The target is a 4Fe-4S ferredoxin-type domain-containing protein from Desulfosarcina.

Target sequence: MRIKVDQSKCTGCLICEITCSLVHTGQVQREASAIRVKFGHLDHARHQPVVCRQCKRMLCLKSEDKKSDEMLRQSFFWKNDNHRKADCAFDALFASGDNLIHCNLCGGDPECIKSCPTGALRLSA

Starting antibody Fv, with heavy (HC) and light (LC) chains each numbered sequentially: VH: EVKLLESGGGLVQPGGSLKLSCAASGFTISNSAMNWVRQAPGKGLEWIGEILPGKDTTNYTPSLKDKFIISRDNAKNTLYLQMIKVRSEDTALYYCVRDDEEDEYLVSWGQGTLVTVSA VL: QAVVTQESALTTSPGETVTLTCRSSTGAITTSNYVNWVQEKPDHLFTGLIGGTSNRLPGVPARFSGSLIGDKAALTITGAQTEDEAIYFCALATPEPEVFGGGTKLTVL

Here is the predicted structure of the unmutated complex.
Amino acid sequence: MRIKVDQSKCTGCLICEITCSLVHTGQVQREASAIRVKFGHLDHARHQPVVCRQCKRMLCLKSEDKKSDEMLRQSFFWKNDNHRKADCAFDALFASGDNLIHCNLCGGDPECIKSCPTGALRLSA
Amino acid sequence: EVKLLESGGGLVQPGGSLKLSCAASGFTISNSAMNWVRQAPGKGLEWIGEILPGKDTTNYTPSLKDKFIISRDNAKNTLYLQMIKVRSEDTALYYCVRDDEEDEYLVSWGQGTLVTVSA
Amino acid sequence: QAVVTQESALTTSPGETVTLTCRSSTGAITTSNYVNWVQEKPDHLFTGLIGGTSNRLPGVPARFSGSLIGDKAALTITGAQTEDEAIYFCALATPEPEVFGGGTKLTVL
């Protein structure tokens, strides 16, 4: 299960960032969002939502304790450990103070998908 | 159309080395996770390892970790398997297998290349 | 490392429905295991059938479907045909490494 992005539908409205930060922290702050939009700058360049791909091989979870890894998959806040951020091939772990911000899919019902006005975000089965 | 063509198999003596190639077309090899899988005569499939997109991180079946090196050449759109100090049990068909970029499914298989390790 | 177990052989007849199963030694199979089903035909022709537990890959006939049944993954062939005589492997990922089952030889008589 993962959030799939249709970049062609993304308008750069940032509602997904607003919703994610608000749901998880009670405050609207980009630094507390697990999904972040890279803006296109050239003619008709598309905006790109960046979010954890819930990879089959989660290299950011290199623990000898599988129970700890499972708890981290479900957690929105991880301790800020620079090697974990660097181990993400898609740059989808975001530093915020003492934390790394990780998408936990809101427990299986992503709020960012429900709030996206164009349907640029969808949940894969 | 995605195509994967393995080559470089052949007869090799125990203790020797061999480098297998997989020529890819119809997609950019650096954008997909690529896998090597083998099948010994009369046996099932054994996953050897993978190379992931982005940082080219490699992962291997633990018992095979010191026997193989997976790499790729993006300019040639080619995947490689370096075999080290081969033994008779390494006799097998070796397959190149592509993961789907979006969903990470095992979607495309090559025809395989035969490696025979003779005593 | 997980041991993935499949029936060694199954026999069916044309037009019948047959279900192949795949089970893990480490526990129940879930959607997090990235289950794949692969068909092997002579001579060592491998074709992907199902990915992500239930998603039919492009070009795969509609008679093939994937599911979870209890603790197992399942491949169901609804209305088996003589060309479906093959060896069928399941593959599990997460945790690493990727592990194939021993394969099920399906005979269609």

All structures and outcomes described here are computed predictions, and none has been measured.

The first variant, HC G54N/D99S/D103N, leaves predicted affinity about unchanged, so the start remains the parent sequence. Salt bridges from HC Asp99 to target Lys56 and from HC Asp103 to target Lys4 disappear. New hydrogen bonds may compensate: HC Asn54 reaches the backbone of target Ala89, and the HC Asn103 backbone reaches target Lys56.

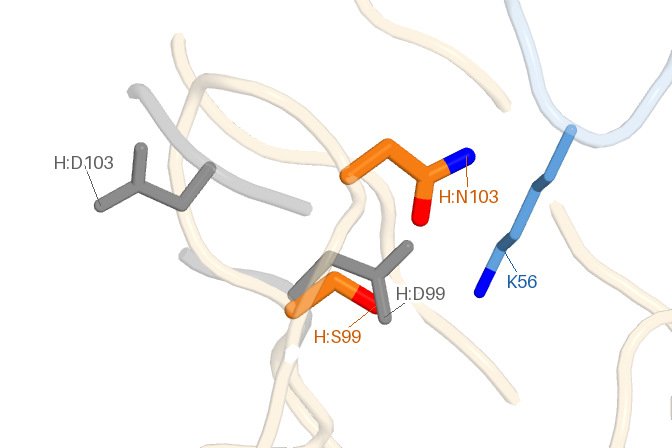
HC D99S/D103N beside target Lys56, with old side chains gray, new ones orange and target residues blue. In every panel, a dashed line is a polar contact in that particular model; the text follows the consensus of the predictions, so the two can differ.

HC K55Q/D103T is predicted to bind more weakly and is dropped. It neutralizes HC Lys55, which hydrogen-bonds to the backbone of target Ala86, and HC Asp103, which pairs with target Lys4. The variant cannot be placed reliably on the target, leaving its contacts unknown.

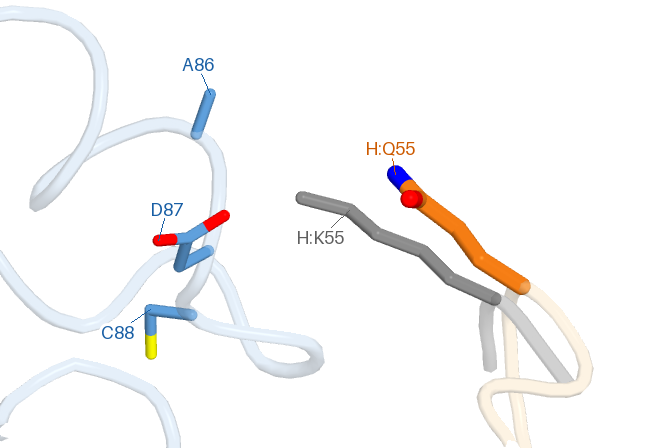
HC K55Q overlaid on the parent pose, near target Ala86, Asp87 and Cys88.

With HC E104K and LC E96Y, predicted affinity falls sharply. In the parent sequence these glutamates form salt bridges with target Arg2 and Arg57, respectively. No dependable pose emerges, but removing two acids and adding a lysine probably suits this basic surface poorly.

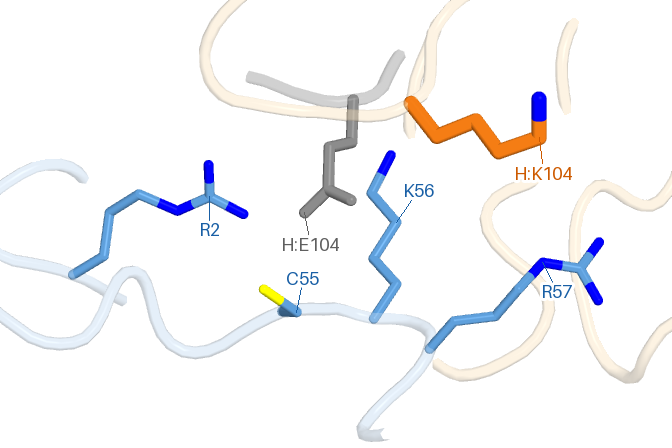
HC E104K with target Arg2, Cys55, Lys56 and Arg57.

Combining HC E104W with LC T94E/E98D is expected to hurt. A bulky ring replaces the HC glutamate that engages target Arg2 and Lys56. LC Glu98, which bridges target Lys56 and Arg57, is shortened, while LC Thr94, only grazing that pair, becomes acidic. The new geometry is uncertain, but the placement of acids may matter beyond net charge.

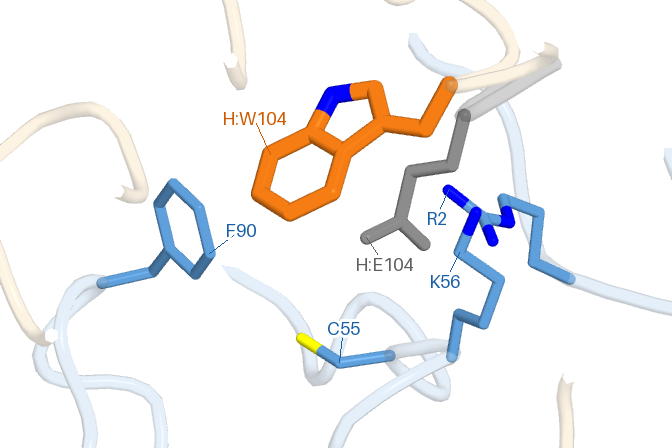
HC E104W overlaid on the parent pose, near target Arg2, Cys55, Lys56 and Phe90.

LC S32Y/Y34F is predicted to bind much more tightly and becomes the parent sequence. Whereas LC Ser32 has no stable contact, Tyr32 lies against target Arg73 and Gln74 and hydrogen-bonds to the backbone of target Asn104. LC Phe34 gives up the hydrogen bond to the target Gln54 backbone but packs against target Lys56 and Arg73. Aromatic faces plausibly suit these long side chains. The pose also shifts, adding HC salt bridges to target Arg2 and Arg57, so the gain has no single established cause.

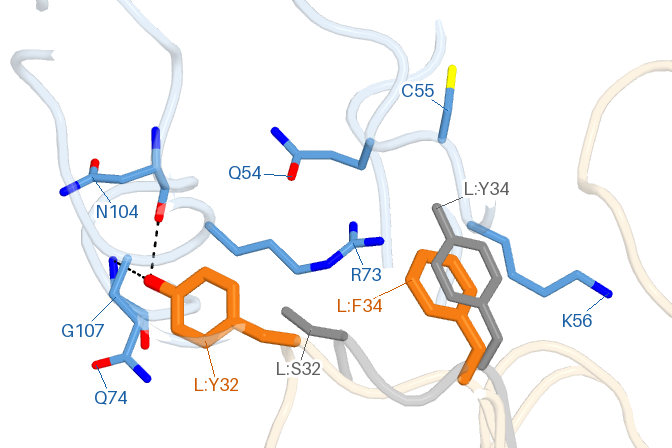
LC S32Y/Y34F with target Gln54, Lys56, Arg73, Gln74 and Asn104.

The modelled interaction gets much weaker with LC Y32N/A93Y. LC Asn32 keeps none of the tyrosine's contacts, and LC Tyr93 meets target Arg57 where alanine met target Lys56. The antibody adopts a different pose, perhaps through loss of one ring, crowding by the other, or both.

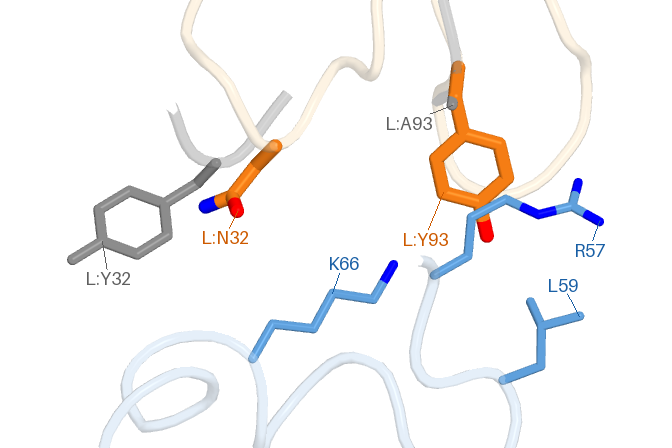
LC Y32N/A93Y with target Arg57, Leu59 and Lys66.

HC E104V with LC F34I is likewise predicted to bind far more weakly. Valine cannot reproduce the side-chain hydrogen bond and salt bridge that HC Glu104 makes to target Lys56 and Arg57, respectively. Isoleucine lacks the flat face that LC Phe34 presents to target Lys56 and Arg73. Without a trustworthy pose, either explanation is tentative.

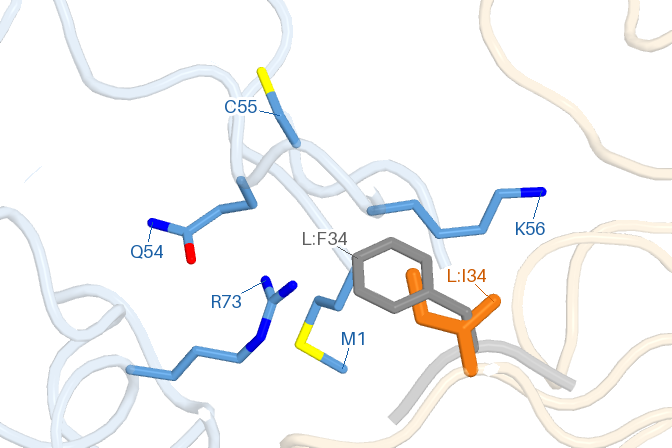
LC F34I overlaid on the parent pose, near target Gln54, Lys56 and Arg73.

For HC D99K/Y105M with LC Y32S, predicted affinity falls. HC Asp99 pairs with target Lys56 and Arg57, whereas lysine puts a positive charge beside that arginine and probably repels it. HC Met105 loses the hydrogen bond to target Ser124, LC Ser32 makes no lasting contact, and the pose changes.

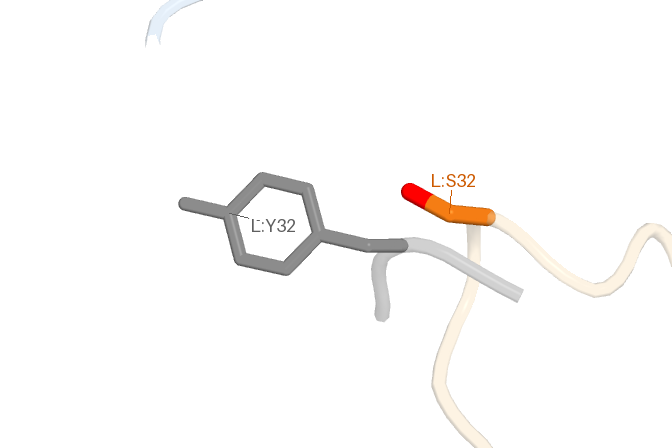
LC Y32S, with no target residue near enough to draw.

HC L52I with LC T31M is expected to help, and both edits enter the parent sequence. LC Thr31 packs only against target Met1, while the longer methionine also reaches target Leu105, Gly107 and Gly108. HC Ile52 retains the leucine's contact with target Leu59 but not Arg57. Some HC salt bridges to target Arg2 and Arg57 lapse, suggesting that the added packing, along with a new LC Thr94 backbone hydrogen bond to target Arg57, outweighs them.

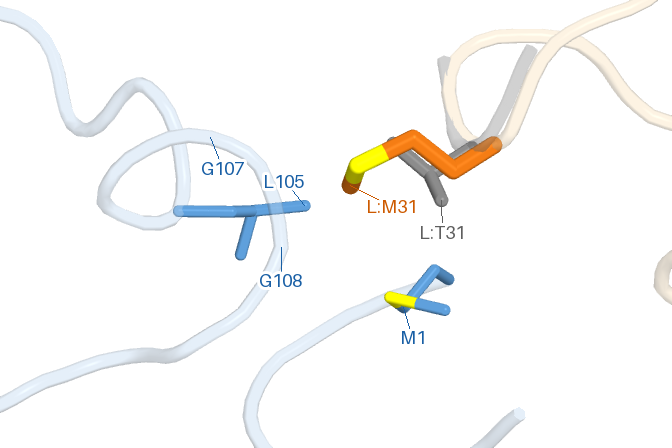
LC T31M with target Met1, Leu105, Gly107 and Gly108.

HC D99Y/E102Q with LC Y32D makes the modelled interaction much weaker. The HC edits remove the acids paired with target Lys56 and Lys4, and the LC edit removes the ring resting on target Arg73, Gln74 and Asn104. The pose is unresolved, but an added LC acid apparently cannot offset these losses.

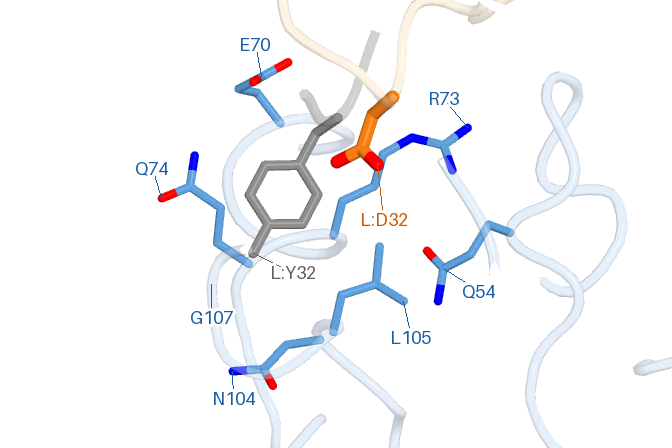
LC Y32D overlaid on the parent pose, near target Glu70, Arg73, Gln74 and Asn104.

With HC E102Y/E104G, predicted affinity falls steeply. HC Tyr102 packs against target Cys55 but forfeits a salt bridge to target Lys4 and a backbone hydrogen bond to target Arg2. HC Gly104 only brushes target Lys56, which the glutamate holds through packing and hydrogen bonds. Glycine may also loosen the loop.

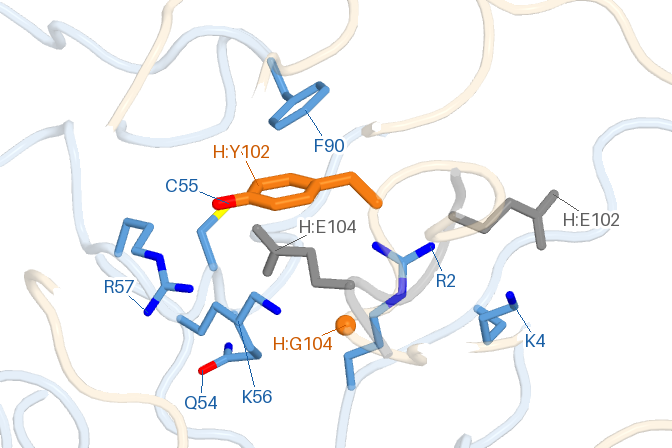
HC E102Y/E104G with target Arg2, Lys4, Cys55 and Lys56.

Pairing HC T57I with LC Y32S is expected to hurt considerably. HC Ile57 gains only a glancing contact with target Leu59, where threonine has no stable one. LC Ser32 hydrogen-bonds to target Glu70 but loses the tyrosine's contacts, and in the shifted pose LC Met31 leaves target Leu105 and Gly108. The ring may therefore also help seat its neighbor.

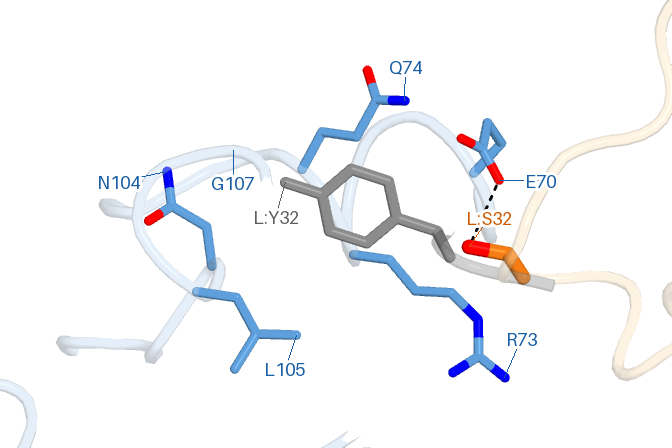
LC Y32S with target Glu70, Arg73, Gln74, Asn104 and Leu105.

For HC I52D/G54R with LC P97I, predicted affinity rises, and this variant becomes the parent sequence. HC Asp52 largely gives up target Leu59, and HC Arg54 packs there instead, which glycine does not. LC Ile97 forms a backbone hydrogen bond to target Arg57, possibly using the amide hydrogen that proline lacks. HC Lys55 also gains a salt bridge with target Asp87. The individual contributions are not separated.

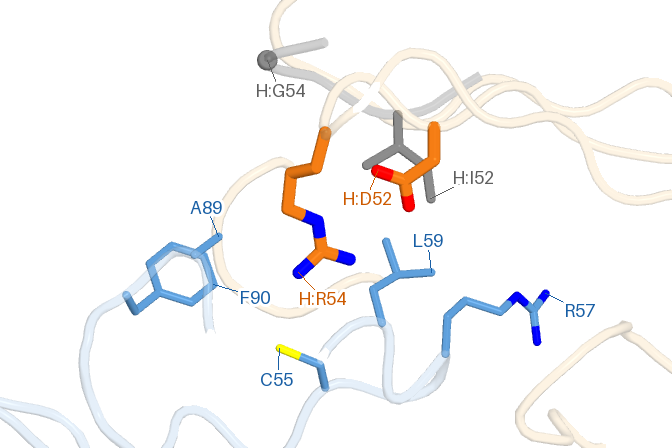
HC I52D/G54R with target Arg57, Leu59, Ala89 and Phe90.

HC K55Y with LC Y32S is predicted to bind much more weakly. HC Tyr55 trades the salt bridge for packing against target Leu59 and Asp87 through Ala89, plus hydrogen bonds to the target backbone. LC Ser32 scarcely reaches target Arg73 and Gln74, and HC Glu104 loses part of its hold on target Cys55 and Lys56. The new contacts seem unable to repay these losses.

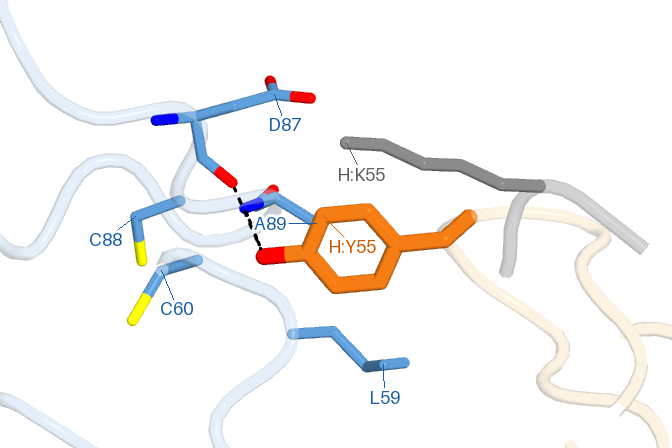
HC K55Y with target Leu59, Cys60, Asp87, Cys88 and Ala89.

With HC E104G and LC I97P, the modelled interaction gets weaker. Neither new residue keeps a steady contact, so the hydrogen bonds from these positions to target Lys56 and Arg57 vanish. HC Asp103 also loses its salt bridges with target Arg2 and Lys4, suggesting a wider disturbance of the loop.

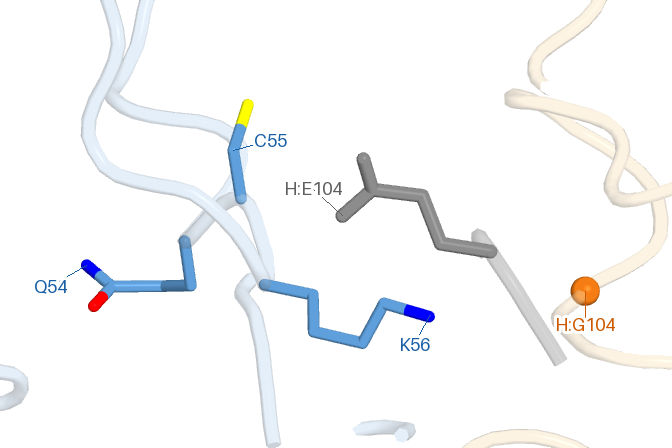
HC E104G with target Gln54, Cys55 and Lys56.

The best design overall carries HC L52D/G54R and LC T31M/S32Y/Y34F/P97I, and is predicted to bind far more tightly than the start.

Final sequence: VH: EVKLLESGGGLVQPGGSLKLSCAASGFTISNSAMNWVRQAPGKGLEWIGEIDPRKDTTNYTPSLKDKFIISRDNAKNTLYLQMIKVRSEDTALYYCVRDDEEDEYLVSWGQGTLVTVSA VL: QAVVTQESALTTSPGETVTLTCRSSTGAITMYNFVNWVQEKPDHLFTGLIGGTSNRLPGVPARFSGSLIGDKAALTITGAQTEDEAIYFCALATPEIEVFGGGTKLTVL

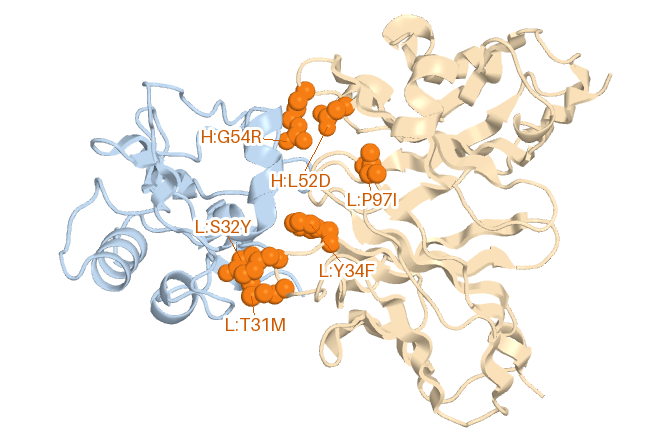
The final complex, with the target pale blue, the antibody pale orange and side chains that differ from the start as orange spheres.

The predictions favor a binder that meets the target's basic residues with well-placed acids. HC Glu50, HC Asp99 and LC Glu98 surround target Lys56 and Arg57, HC Glu102 and Asp103 cover target Arg2 and Lys4, and HC Glu104 hydrogen-bonds to the target Lys56 backbone. Alongside these, they favor LC Tyr32 against target Arg73 and Gln74, an aromatic ring at LC 34, and a long nonpolar side chain at LC 31 reaching target Leu105. HC Arg54 against target Leu59, HC Lys55 opposite target Asp87 and a non-proline residue at LC 97 complete the preferred set.

Because edits always come in groups, these preferences are inferences. The clearest things to avoid are replacing HC Glu104 and shrinking LC Tyr32 to a small polar residue, since every such variant has lower predicted affinity. Lysines facing the basic patch also appear unfavorable, whereas neutral residues at HC 99 and 103 are tolerated in one combination.